Substitutions in a minibinder against 3-deoxy-D-manno-octulosonate 8-phosphate phosphatase

We start with a 67-residue minibinder, modelled with its three helices and a connecting loop against the bacterial enzyme 3-deoxy-D-manno-octulosonate 8-phosphate phosphatase.

The target reads: MIQNQKIDNLEERLSKIKLVAFDVDGVLTNGEIIYSESGEELKIFNAKDGHGIVMLNHKGFTTAIITARQTPIIDRRAKDLDITHVYQGAKNKLIALQYLMGKHNLDYSEIAYVGDDMPDVCILERVGLAFCPNDAAEEVKKICHFISSKEGGKGAVREISDFILSGIKDKTLV

The starting binder reads: MRRLTRRRLARLLRELYEEFKFGSRVSSSMTPEERRNPRGSVLRHLLRREYPGDPRAERVLARLRRR

Folding the sequences together gives this model.
């Protein structure tokens, strides 16, 4: 994990996080688009990333997907991982996030977000902790608090999940 | 504290119209009631979070509570 910005009271910021939200393409996947000859679209997910999300759920975090895509593949992946909320077809991702914030009575300081490209900037510049994979767009890397040492779909989400979970261990030792 | 001006309300309503004009895309995150009026439900949550106590926001929220 690469810290991109100075953060006052990192332990306090981590302790406030209640919702962890993810983009899909370029975050849970490597960003490649795969079509079959029959016209099927395929996505490749990483099992280690999936376990990170499962552990977040087991530790009481609310998890969410916010994606511009609309596909049953994402609903299936979210169900397999017990992801709490799936917002598909998001043209303005900030509206999707603000809806979830209102639904759960959350402030931006209680949100961690993982994004990789320009549609994610509106969220990344506002949340309490902003993360991206190592292969994220340069504009995204400049505004994130932390940059994973791993690429999208290749362990970035696992590394980020483990980092967030480390904040819980500090709270439970009191 | 940010105030809800008429201009900001008009912009928000336009953005919600554009987000939902082709039907709801937030199928697994919305209750059946929310899916029947996705713009109204999103507007309610946004106003409560972004404009707490704002008089114009409270008037809009009151109208959204109608059946």

Much of the binder gathers around one target helix. From the binder's first helix, L16 and E19 rest on target I95, and E19 hydrogen-bonds to target Y87 and the backbone of K91 and N92. In the loop, binder R25 reaches target Q70, and V26 lies on target Y87. Binder M30, E34, V42 and H45 surround target Y99, while E34 and R49 form salt bridges with target K103 and D107, respectively.

Every substitution is in the binder, and every residue numbered 70 or higher belongs to the target. Each mutant is built on the best design so far, which we call the reference, and compared with it. Nothing here has been assayed: the structures and all effects on binding are a model's predictions.

1. We change F to E at position 22 and E to Y at position 34. The pair is predicted to be harmless but no help, and the reference stays. F22 only grazes target K91, whereas E34 hydrogen-bonds to target Y99 and pairs with K103. Tyrosine cannot supply that negative charge, but the mutant's placement is too uncertain for contacts to explain the result.

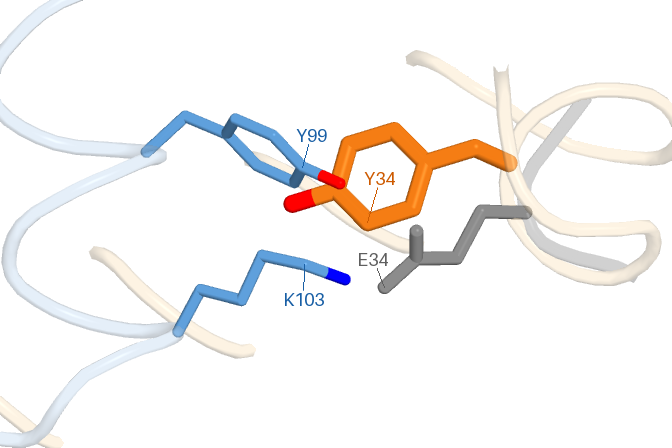
E to Y at position 34, laid onto the earlier design's pose near target Y99 and K103, with the old side chain gray, the new one orange and target residues blue. These views use one predicted model apiece and draw its polar contacts as dashes; the text follows the consensus of the predictions, so the two can differ.

2. Next come S to D at position 29 and H to I at position 45. Predicted affinity rises, and this mutant becomes the reference. S29 hardly reaches the target, but D29 hydrogen-bonds to target H85, Y87 and H104, with a backbone hydrogen bond to K103. I45, in the third helix, covers the same target residues as the histidine: Y99, G102 and K103. Binder S27 gains packing on target Y87, while E19 loses its bond there. A carboxylate plausibly suits this cluster of hydrogen-bond donors, though this mutant cannot separate the two substitutions.

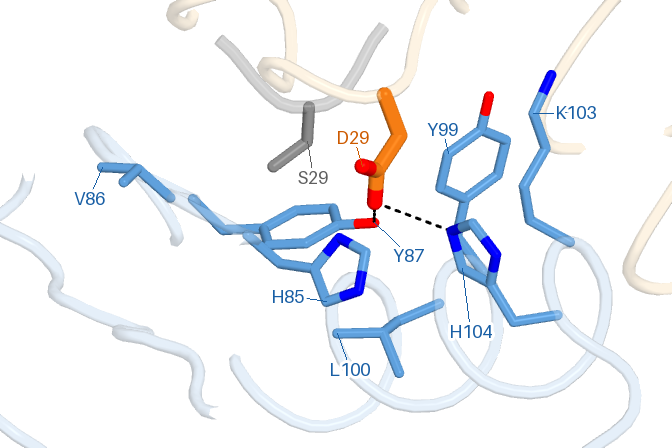
S to D at position 29, with target H85, Y87, K103 and H104.

3. In the same loop, S to P at position 27 is computed to be favorable, and we carry it forward. Serine's hydrogen bond to target Y87 goes, and the proline ring lies against both Y87 and Y99. Binder E19 regains its bond to Y87 as D29 loses its own, and E15 takes over from L16 against target I95. Proline probably helps by offering the tyrosines a compact nonpolar surface, and perhaps by stiffening the loop.

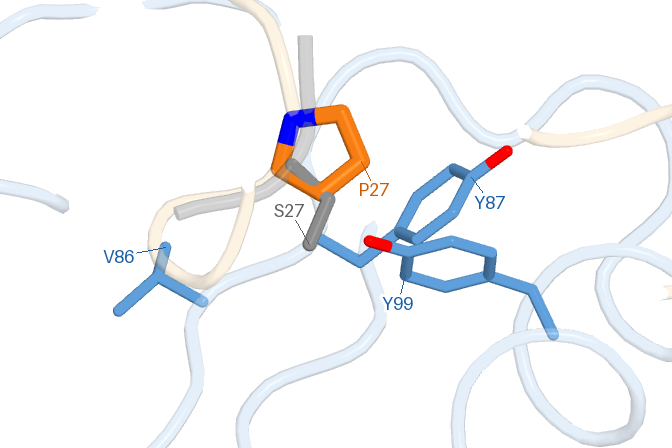
S to P at position 27, beside target V86, Y87 and Y99.

4. Now we take E to R at position 19 with R to L at position 25. The mutant comes out far behind in the prediction and is dropped. E19 hydrogen-bonds to target Y87 and the backbone of K91 and N92, whereas R19 merely leans on N92. L25 settles against target Y87 and A96, without the arginine's salt bridge to D75 or its backbone hydrogen bond to Q70. Arginine cannot accept hydrogen bonds as glutamate does, which may be the trouble, but either substitution could contribute.

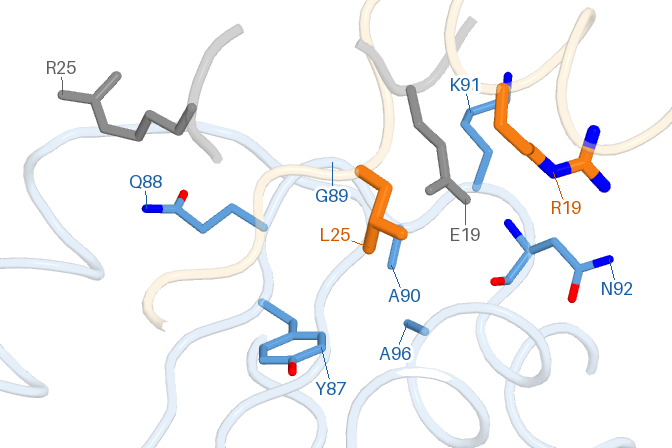
E to R at position 19 and R to L at position 25, with target Y87, K91, N92 and A96.

5. With R to P at position 25 and V to I at position 42, predicted affinity is about level, so we keep the reference. P25 rests on target Q70, giving up the salt bridge to D75 and the packing on T71, P72 and Q88. I42 meets target Y99 just as valine does. The salt bridge therefore looks dispensable, unless the new residues compensate for it.

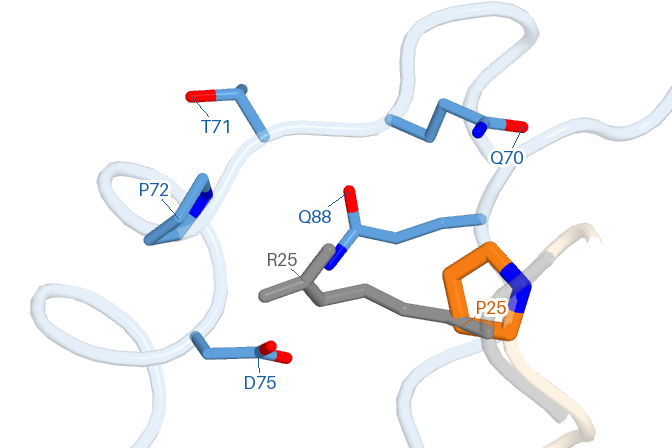
R to P at position 25, near target Q70, P72, D75 and Q88.

6. Together, S to G at position 24 and R to A at position 49 are expected to hurt badly, and neither is kept. In the reference, S24 brushes target Q70 and R49 lies along target M101. The mutant has no reliable placement. Glycine may loosen the loop, or alanine may be too short to reach the target helix.

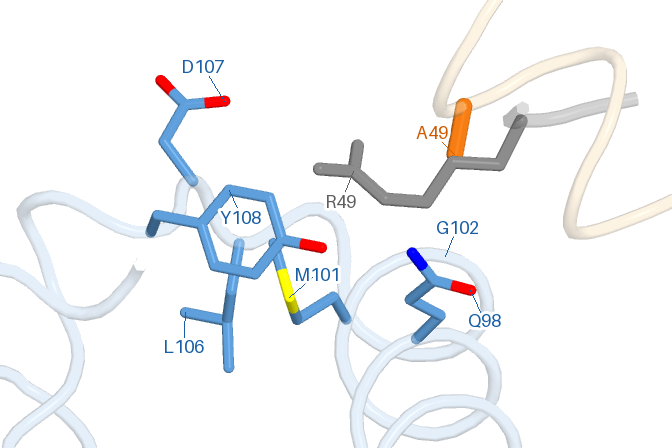
R to A at position 49, with target M101, G102, L106 and D107.

7. On its own, D to G at position 29 is computed to be unfavorable, so aspartate stays. In the current reference, D29 hydrogen-bonds to target Y99 and H104 and sits against Y99 and K103. Glycine manages only a backbone hydrogen bond to K103. This suggests that the aspartate's polar contacts matter, although added loop flexibility could also contribute.

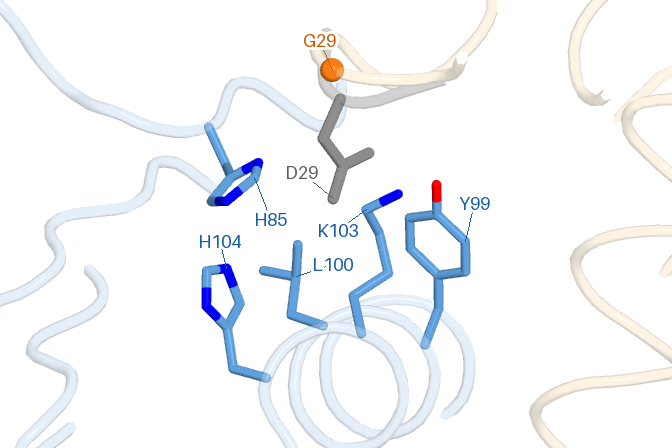
D to G at position 29, near target Y99, K103 and H104.

8. In the first helix, we change E to R at position 15 and E to A at position 19. Predicted affinity falls, and both glutamates stay. R15 still touches target I95 but lacks the hydrogen bond to N92. A19 bonds to target K91 and N92 backbone to backbone and touches I95, but its methyl group cannot bond to Y87. Losing the acidic side chains is a plausible cause, though we cannot divide the cost between them.

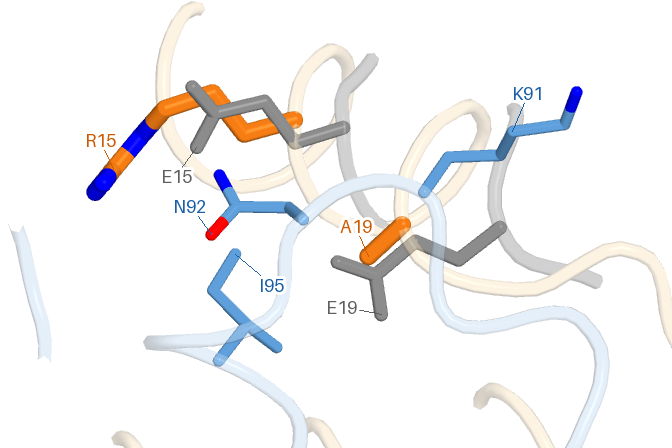
E to A at position 19 and E to R at position 15, with the old binder laid onto the new pose near target K91, N92 and I95.

9. The substitution L to V at position 16 is predicted to be very harmful and is discarded. Both side chains only skim target I95, so direct contacts do not explain this. Farther away, binder R25 loses contacts with target Q70 and P72, and D29 its hydrogen bond to target Y99. Valine is shorter and less suited to a helix, so it may disturb the binder's own fold.

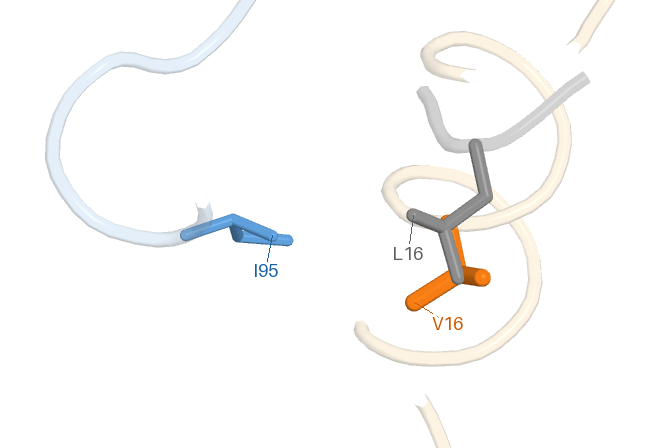
L to V at position 16, beside target I95.

10. We pair R to Q at position 25 with L to F at position 46. Predicted affinity falls steeply, and the reference stands. R25 pairs with target D75 and L46 rests on target Q98, but we cannot say with confidence where their replacements sit. Since mutant 5 tolerates losing the arginine, the bulky phenylalanine is a reasonable suspect, though glutamine is not cleared.

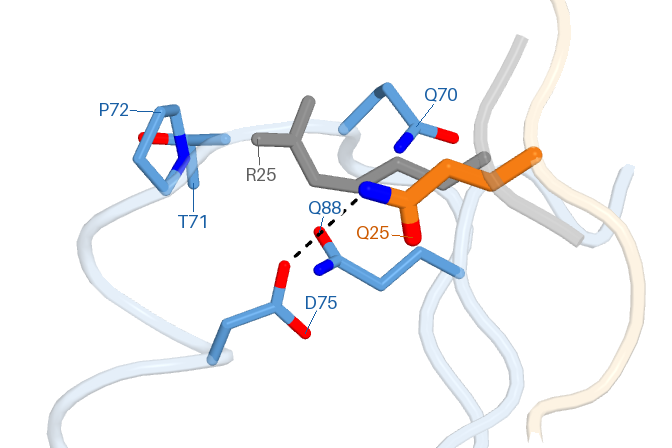
R to Q at position 25, with target Q70, P72, D75 and Q88.

11. Here V to L at position 42 accompanies L to F at position 46. The combination is computed to be strongly unfavorable, and we leave it behind. L42 adds target I95 to its contact with Y99, and F46 spreads from Q98 onto L94 and I95. Meanwhile, binder E15 loses its packing on I95, and binder R2 approaches the like-charged target R126. The larger side chains touch more of the target, but may push the binder out of position.

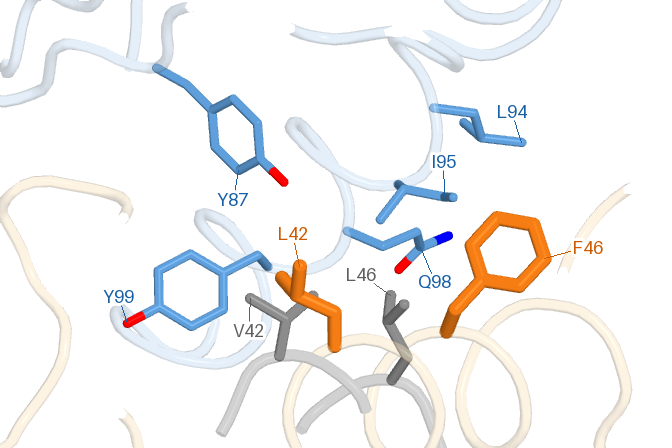
L to F at position 46 and V to L at position 42, against target L94, I95, Q98 and Y99.

12. A single substitution, E to N at position 15, is expected to hurt severely and is not kept. E15 hydrogen-bonds to target N92 and lies against I95. Asparagine is shorter and uncharged, so it may be unable to do both jobs. That remains an inference, because the model cannot place this mutant reliably.

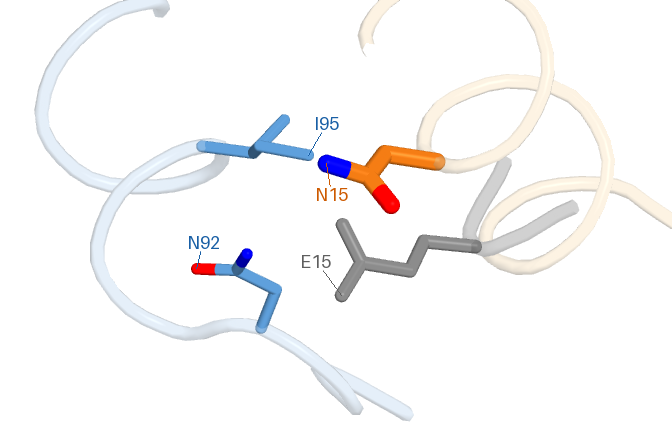
E to N at position 15, near target N92 and I95.

13. The mutant with P to I at position 27 and R to P at position 49 comes out a long way behind in the prediction, leaving the reference unchanged. It replaces the ring that meets target Y87 and Y99, along with the arginine on target M101, and its own pose is uncertain. Proline could distort the third helix, and isoleucine could reshape the loop.

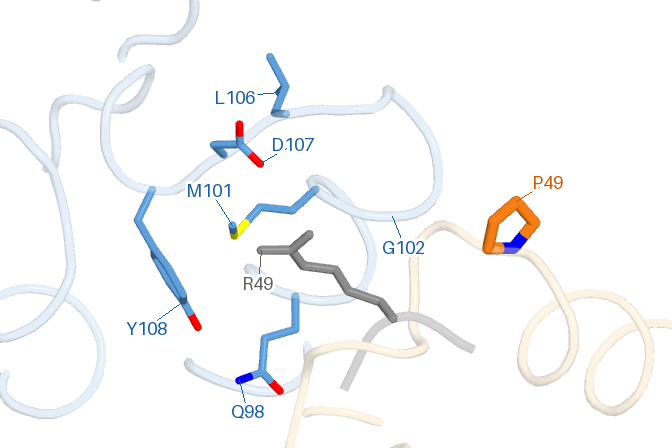
R to P at position 49, laid onto the earlier design's pose near target M101, G102 and D107.

14. In the third helix, we change L to V at position 46 and E to M at position 50. Predicted affinity rises sharply, giving us a new reference. Both old residues rest on target Q98. Their replacements keep that contact, while V46 adds target Y99 and M50 adds Y108. Binder R49 gains target G102, and E19 trades its bonds to the backbone of target K91 and N92 for packing on Y87 and G89. A smaller valine may let the helix settle, and flexible, nonpolar methionine suits an aromatic neighbor, but the credit belongs to the pair.

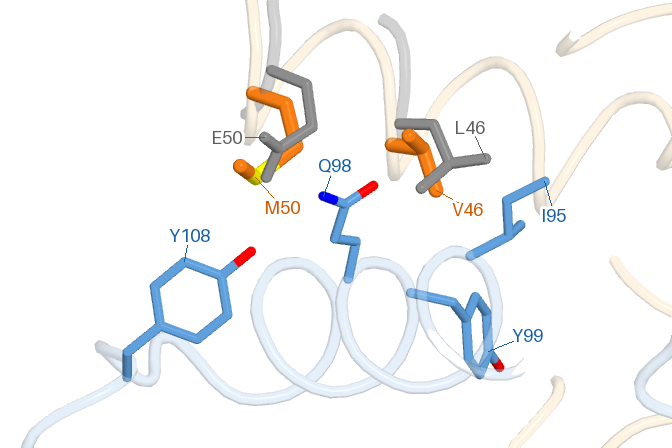
L to V at position 46 and E to M at position 50, with target I95, Q98, Y99 and Y108.

15. Back in the loop, P to R at position 27 is predicted to be highly harmful, so proline stays. Where P27 lies against target Y87 and Y99, arginine finds no lasting partner. Binder E19 also loses its hold on target Y87, and S24 its hydrogen bond to target Q70. A long, charged side chain seems a poor replacement for a small rigid ring here.

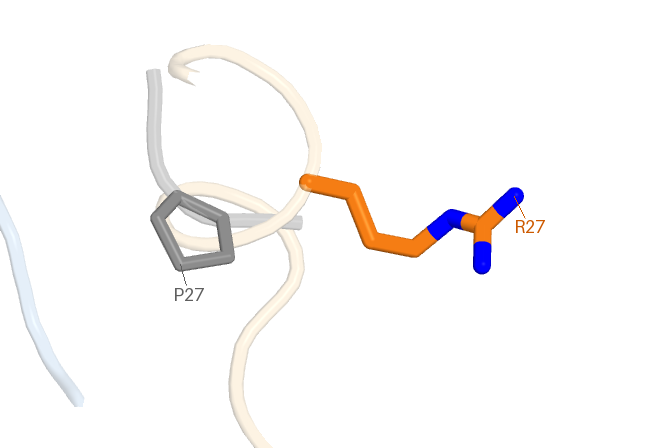
P to R at position 27, with the old binder laid onto the new pose.

The best design overall is mutant 14. It carries S to P at position 27, S to D at position 29, H to I at position 45, L to V at position 46 and E to M at position 50. It comes out far ahead of the start in the prediction, and its interface is modelled with confidence.

Its sequence is: MRRLTRRRLARLLRELYEEFKFGSRVPSDMTPEERRNPRGSVLRIVLRRMYPGDPRAERVLARLRRR

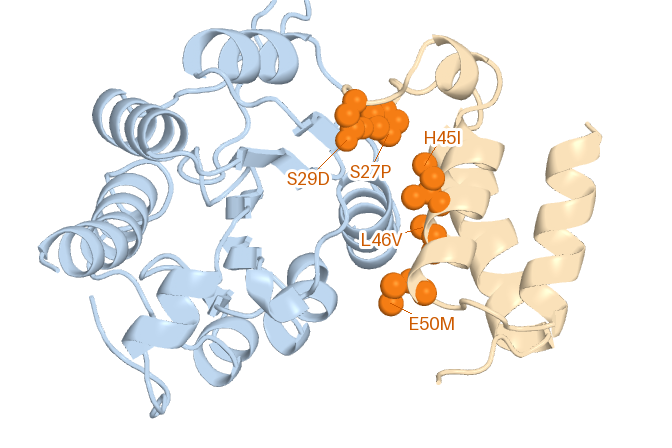
The whole final complex, with the target pale blue, the binder pale orange and side chains that differ from the start as orange spheres.

So what does this target want? The predictions favor compact nonpolar side chains around its Y87 and Y99, with polar contacts alongside. The clearest evidence, from single substitutions, supports binder P27 against both tyrosines, D29 bonding to target Y99 and H104, and E15 reaching target N92 and I95. Binder L16 is also preferred to valine, perhaps for the fold's sake.

From paired substitutions, the predictions favor V46 with M50 across target Q98, Y99 and Y108. More tentatively, they support keeping E19 at target Y87 and R49 near target M101 and D107. Binder V42 and I45 complete the nonpolar surface on Y99, while position 25 shows some latitude.

The predictions argue against replacing the acids at positions 15 and 29, putting arginine at 27, or enlarging 42 and 46 together. On this target, close fit appears to count for more than added bulk.